A minibinder for an actinomycete carrier domain-containing protein

The target, a carrier domain-containing protein from Actinomycetes: MTTIDTDEIQARVTSFIVDHLLGSESAGELDADSPLLEWGVLNSMNTARLLTFIREELHVSVPPTAITGRHFRSINTITSLVRSLLPTEVASA

The starting design, an 85-residue minibinder: SAKAFFKQLRSLARETIRKPGKNREKNIQEVKSIVSTNLAMVKAAEAAPEDDPDPPLFHNLPRRDRKQLKADLKSLLKEVEAALQ

A model of the two together, with the target as the first chain:
């Protein structure tokens, strides 16, 4: 049973991108709406690395049909996708 | 391009297989994951409708290039799997 919320998903995805895909020198320019595909951060290899992280650490298997430009454009859209694929733990407002 | 991407991935895979070290098996497993994920994405792009408003990655490749990339990734995946024996 997973209780991870949207803020935690965003933080963990951000940390992975910073630590493994960008290197620390570029982290100061990154925000949650940065267009990762347009920047070239999420190329075919790095997208696969991110998906492995999401599967192994966040326990979410992203279906290949959902690996789209819209879903993988930014940290925000990646976070929304991962949140939408989690089972049922609802953080009601 | 699809050819350039595949040549880069093949080079990474073969270097990883060839390189000795205590992390060799872990590194080969990572490359296997990259290859198998990209193969799955190509298959999804192949199956997607031509008018999909938000198509999978690789959908924009010409059909001939997608077919070639799929075949190449299948072959590379077998090569990587064999190295894990």

The site combines a helical face of the target, running from S44 to R55, with a neighbouring stretch from P64 to F72 that includes the I67 to R70 loop. In the starting design, F5, Q8, L9 and L12 of the binder's first helix gather around target M45. Along its second helix, S33 hydrogen-bonds to target T52 and R55, I34 and T37 cover target A48, and N38 bonds to the backbone of target S44. Further along, binder A40 and A44 meet target P64, and binder M41 rests on target I67. A binder loop brings D54 and L57 against the target loop.

All structures here are computed, and the effect of each mutation is inferred from a prediction of the interface rather than measured.

Round 1 makes L57F in the binder loop, and the modelled interaction gets stronger. The leucine lies against target I67 and T68 and shares a backbone hydrogen bond with I67. Phenylalanine keeps all of this and also reaches target T47, so the larger ring probably fills more of the space between the target's helix and loop. This variant becomes the current lead.

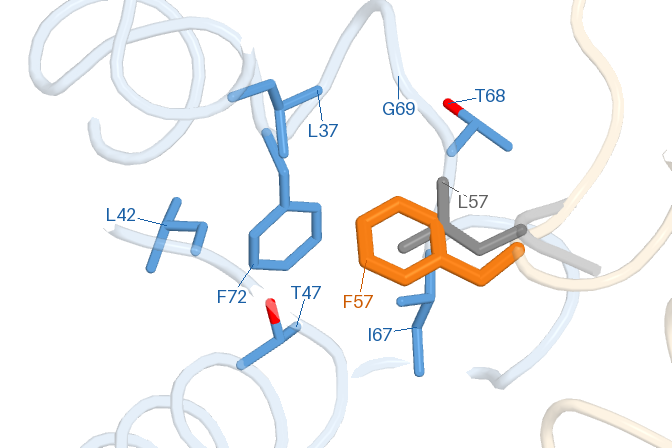
L57F near target T47, I67 and T68, with the old side chain gray, the new one orange and target residues blue. Only one of the repeated predictions is pictured each time, with dashes for its possible hydrogen bonds; the text follows the consensus of the predictions, so the two can differ.

Round 2 pairs mutations in the first and second helices, Q8K/S33D, and the modelled interaction strengthens again. Aspartate trades the serine's hydrogen bonds for a salt bridge with target R55, although it also sits near the like charge of target E56. Lysine only grazes target M45, where glutamine made fuller contact. The salt bridge is a plausible source of the gain, but the two effects cannot be separated. Both mutations are carried forward.

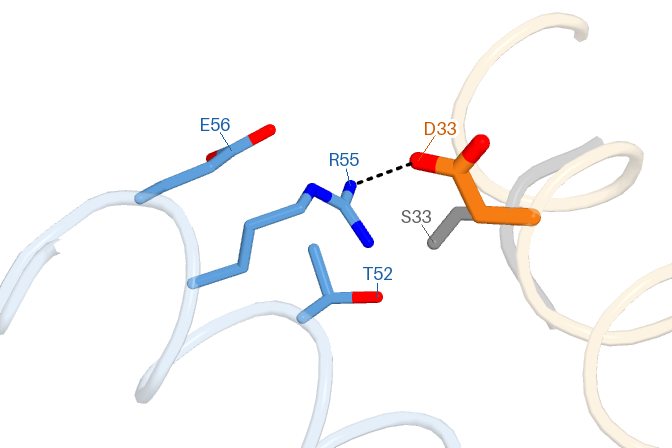
S33D beside target T52, R55 and E56.

With D33Y/F57W in round 3, the modelled interaction becomes much weaker. Tyrosine gives up the salt bridge to lie across target L51, T52 and R55. Tryptophan reaches target N43 and S44, but loses T68 and the backbone hydrogen bond to I67. Its bulk may push the two loops out of register, though either mutation could be responsible. Neither is kept.

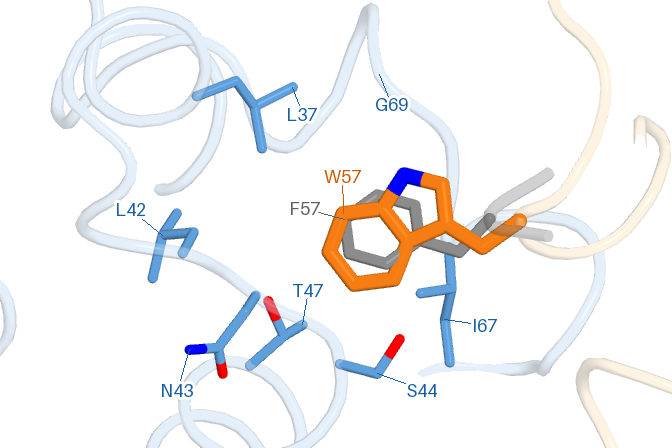
F57W among target L37, N43, S44, T47 and I67.

Round 4 alters the binder loop with D54N/F57S, which greatly weakens the modelled interaction. In the current lead, D54 hydrogen-bonds to target T68 and the backbone of R70, while F57 contacts target L37, T47, I67 and T68. The variant cannot be placed reliably, so its contacts are unknown. Removing a charge and a large hydrophobic ring together may leave the loop with too little to hold it.

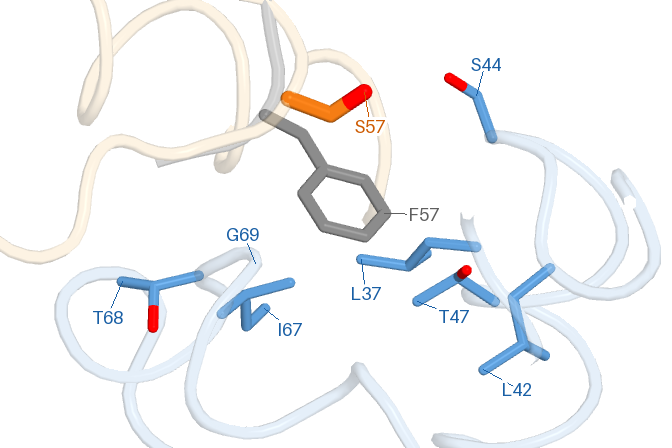
F57S, with the variant overlaid on the earlier pose, near target L37, T47, I67 and T68.

M41A, in the second helix, leaves the modelled interaction far weaker in round 5. Methionine reaches target I67, whereas alanine makes no lasting contact with the target. A contact regained between binder A44 and target T65 does not compensate. The likely cost is a gap beside a hydrophobic target residue that the long side chain used to cover.

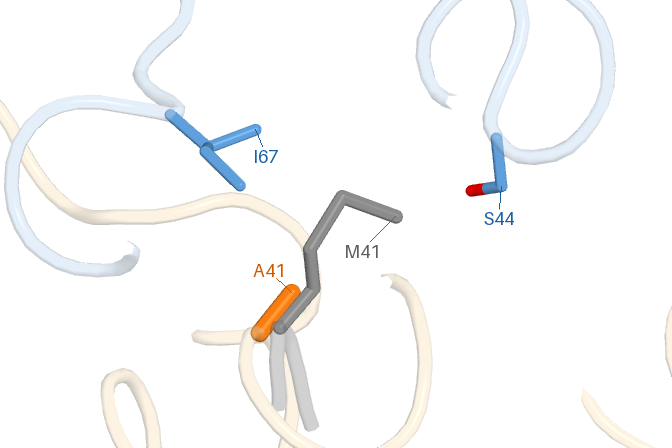
M41A opposite target S44 and I67.

Round 6 tries I34M/A40E on the same helix, and the modelled interaction weakens sharply. Isoleucine contacts target A48 and R49, while methionine shifts to M45 and A48. Glutamate touches target P64 as alanine did, but brings a charge to a nonpolar ring. That mismatch could be costly, as could exchanging a stiff, branched side chain for a flexible one. The current lead stands.

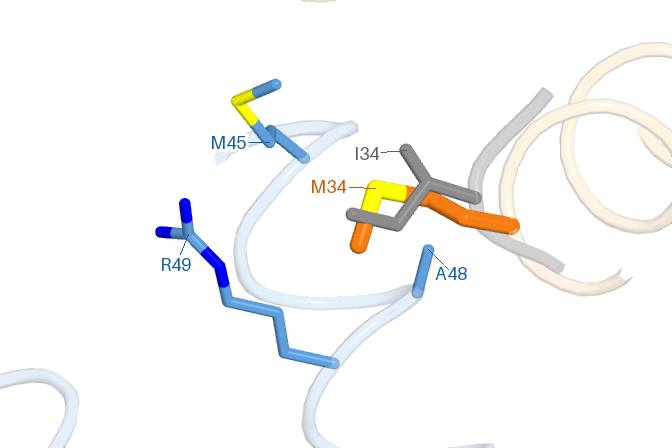
I34M against target M45, A48 and R49.

In round 7, the loop mutation F58V gives a much weaker modelled interaction. Phenylalanine rests against target S44, which the shorter valine hardly reaches. This is a small change in contact for so large an effect. Valine branches close to the backbone and has no ring, so it may also alter the shape of the loop that presents binder F57.

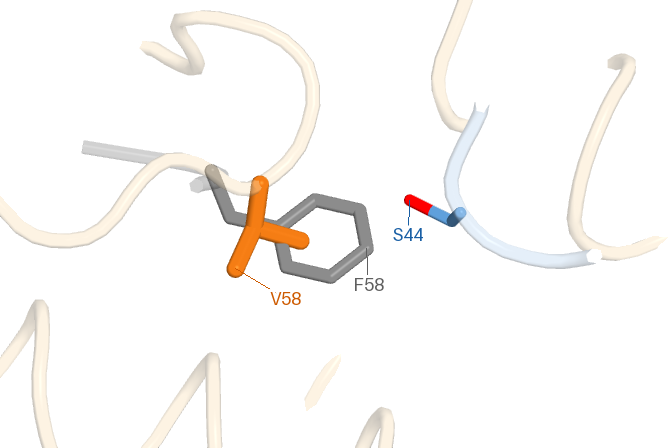
F58V next to target S44.

Round 8 puts F58H at the same position, and the modelled interaction grows stronger. Histidine, like valine, only brushes target S44, so direct contact does not explain the result. Binder A44 regains target T65, but it did so with valine too. One reading is that the loop benefits from a flat ring here and does better with a smaller, more polar one. H58 joins F57, K8 and D33 in the current lead.

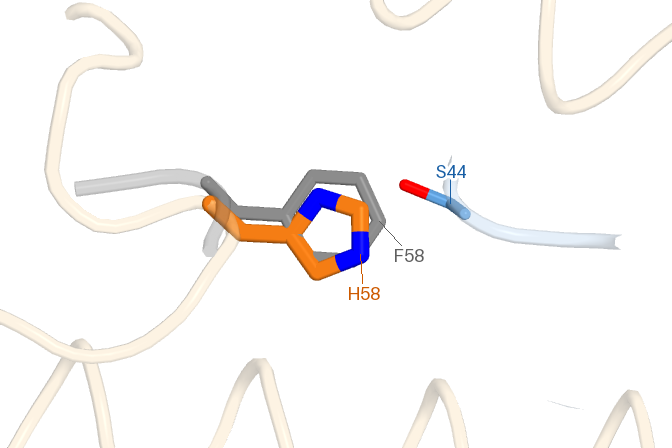
F58H next to target S44.

A weaker modelled interaction follows M41Y in round 9. The methionine now contacts target T47 as well as I67. Tyrosine keeps I67 and adds hydrogen bonds to the backbone of target S44 and A48, but binder F57 shifts toward target N43 and S44, losing T68 and its backbone bond to I67. The rigid ring seems to gain its own bonds at the expense of the pairing between the loops, and methionine stays.

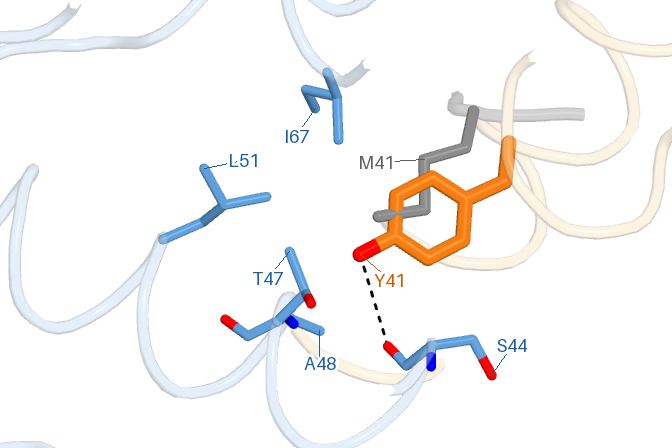
M41Y among target S44, T47, A48 and I67.

Round 10 makes D33Q, and the modelled interaction is essentially unchanged. A hydrogen bond from the neutral amide replaces the salt bridge to target R55. This suggests that a suitable polar partner is enough for the arginine, and it cautions against crediting the gain in round 2 to charge alone. The current lead retains D33.

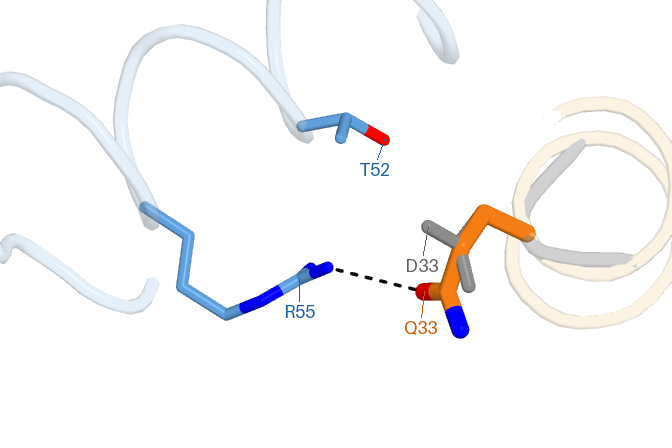
D33Q beside target T52 and R55.

K8F, in the first helix, makes the modelled interaction far weaker in round 11. Lysine lies against target M45 in the current lead, and phenylalanine does the same, so the contacts leave the loss unexplained. Aromatic rings often pair well with methionine, but this position may be better served by a flexible chain whose polar tip can remain in water.

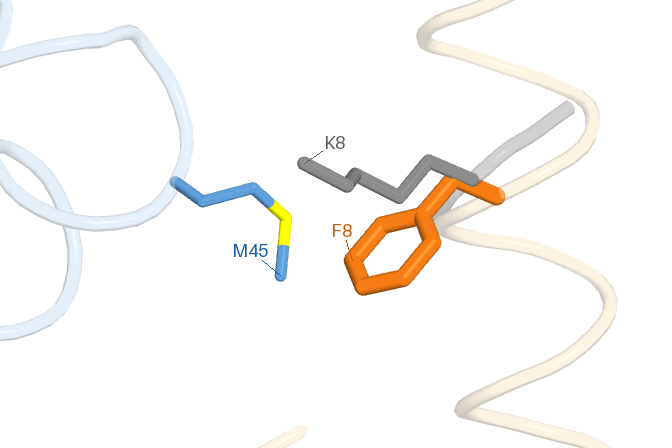
K8F against target M45.

Round 12 combines a first-helix mutation with a reversal in the loop, L9I/H58F, and the modelled interaction weakens. Isoleucine loses the leucine's marginal contact with target M45. Phenylalanine returns to target S44, while binder N38 exchanges its hydrogen bond to that residue's backbone for simple contact. The result agrees with the preference for histidine in round 8, though L9I may contribute. Both are set aside.

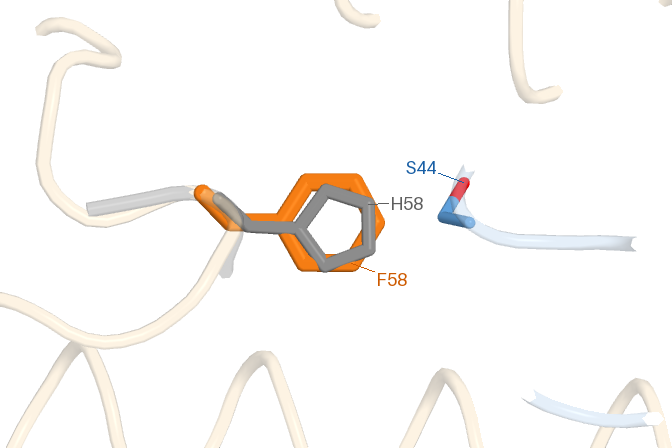
H58F next to target S44.

In round 13, I34L/T37Y on the second helix weakens the modelled interaction by a wide margin. Leucine meets the same target residues as isoleucine now does: M45, A48 and R49. Tyrosine keeps the threonine's contact with target A48 and extends to L51. Elsewhere, binder K8 leaves target M45 and binder A44 leaves target P64. Extra bulk over the small target alanine may tilt the binder, but neither mutation is tested alone.

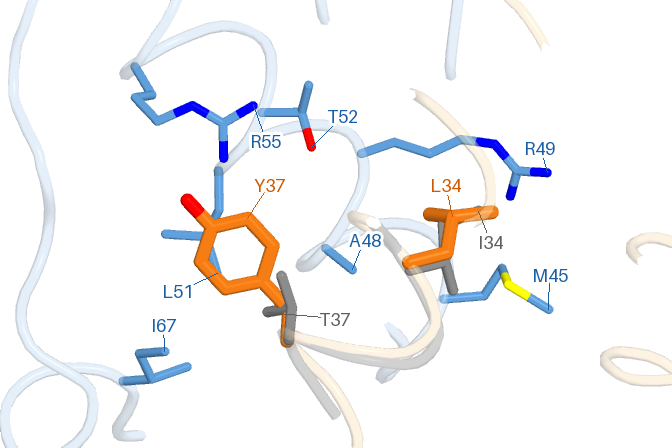
I34L/T37Y facing target M45, A48, R49 and L51.

Round 14 introduces D54Q in the loop, and the modelled interaction is much weaker. Aspartate hydrogen-bonds to target T68 and the backbone of R70, whereas glutamine merely leans on R70. Binder P55 gains a backbone bond to target G69, but binder F57 loses its own to target I67, along with its T68 contact. A short carboxylate is well suited to accepting bonds from a hydroxyl and a backbone amide, and here it appears to align the two loops.

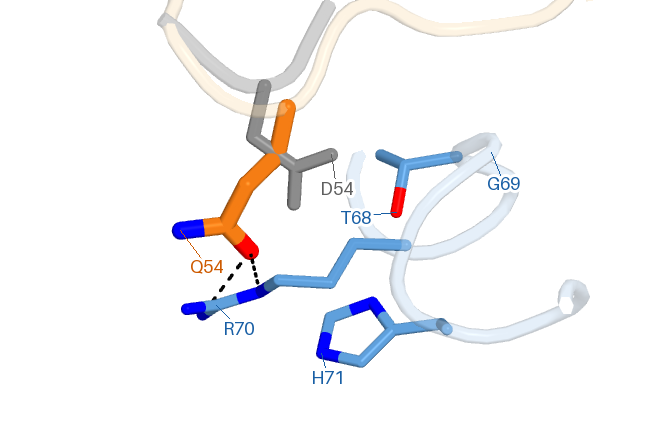
D54Q beside target T68, G69, R70 and H71.

The modelled interaction also falls steeply with D54L in round 15. Leucine touches target R70 and its backbone bonds to target G69, but its side chain cannot replace the aspartate's hydrogen bonds. Binder F57 again loses target T68. Since leucine branches at the same point as aspartate, a roughly similar shape seems insufficient without the polar group. D54 remains.

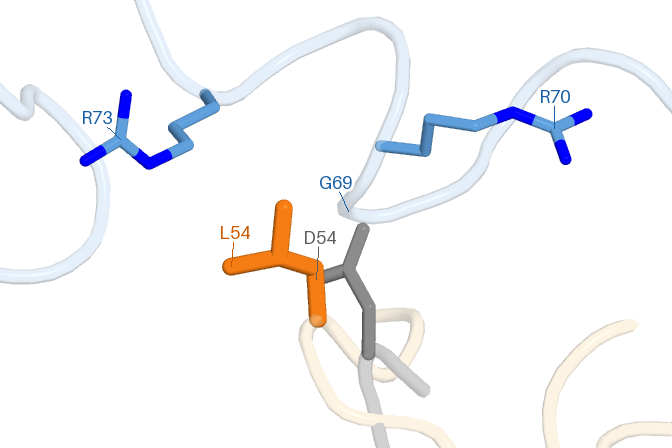
D54L, with the old binder overlaid on the new pose, near target G69, R70 and R73.

Round 16 joins M41G/D54N, and the modelled interaction comes out far weaker. Glycine removes the side chain that covered target T47 and I67 and tends to destabilize helices. Asparagine keeps the aspartate's size but removes the charge facing target T68 and R70. No dependable arrangement of the complex emerges, so new contacts cannot be read. Given the cost of M41A alone, this round says little about asparagine itself.

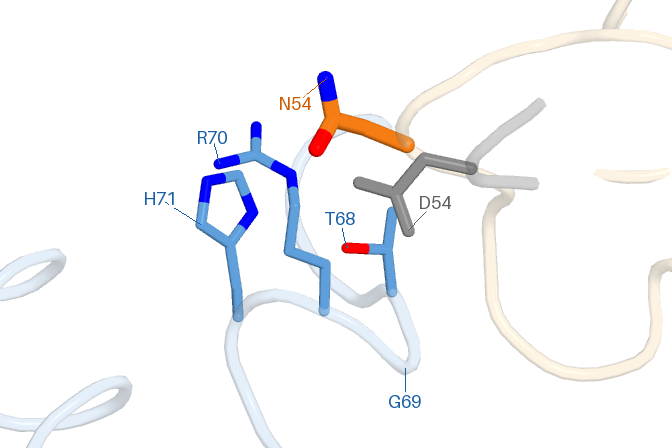
D54N, with the variant overlaid on the earlier pose, near target T68, G69, R70 and H71.

With the loop mutation P55W in round 17, the modelled interaction gets weaker. Proline only skims target I67, T68 and G69, while tryptophan settles against T65 and T68. However, neighbouring binder D54 loses its hydrogen bond to target T68 and picks up bonds to the backbone of G69. Proline may matter mainly because its stiff ring positions the aspartate, and it is retained.

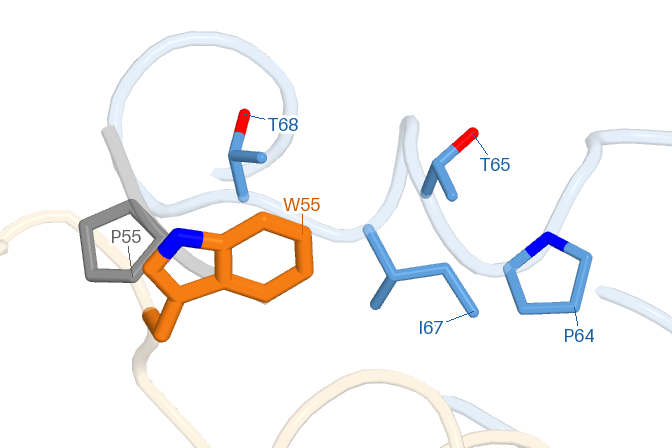
P55W near target P64, T65, I67 and T68.

The best design is the one from round 8, carrying Q8K/S33D/L57F/F58H. Its modelled interaction is far stronger than that of the starting design, and its interface is predicted with confidence.

Its sequence: SAKAFFKKLRSLARETIRKPGKNREKNIQEVKDIVSTNLAMVKAAEAAPEDDPDPPFHHNLPRRDRKQLKADLKSLLKEVEAALQ

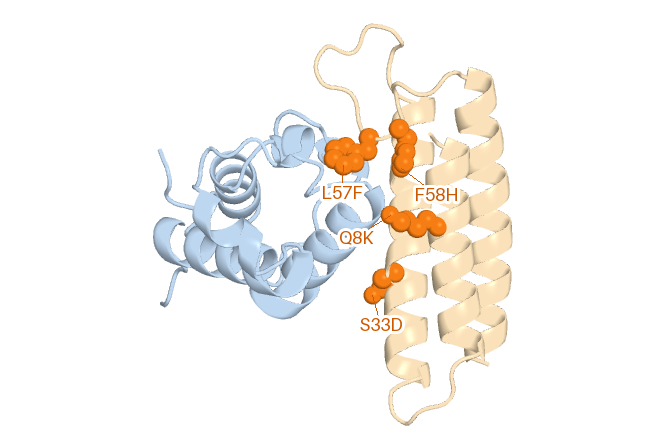
The whole final complex, with the target pale blue, the binder pale orange and the Q8K/S33D/L57F/F58H side chains as orange spheres.

Against this target, the predictions favor a binder loop held in register with target I67 to R70. Binder D54 supplies a short hydrogen-bond acceptor for target T68 and the R70 backbone, and F57 supplies a ring that reaches target T47 while preserving the backbone bond to I67. Proline at binder position 55 and histidine at 58 are preferred despite little direct contact. On the second helix, the predictions favor a long, flexible hydrophobic side chain at 41 and a polar partner for target R55 at 33, either aspartate or glutamine. Binder I34, T37 and A40 are best left as they are, although the evidence comes only from paired mutations, and F5 and N38 make contacts whose importance is untested.

The predictions disfavor alanine or tyrosine at binder position 41, glutamine or leucine at 54, valine at 58, phenylalanine at 8 and tryptophan at 55. More broadly, they argue against adding bulk or new contacts where doing so disturbs the existing hydrogen bonds between the two loops.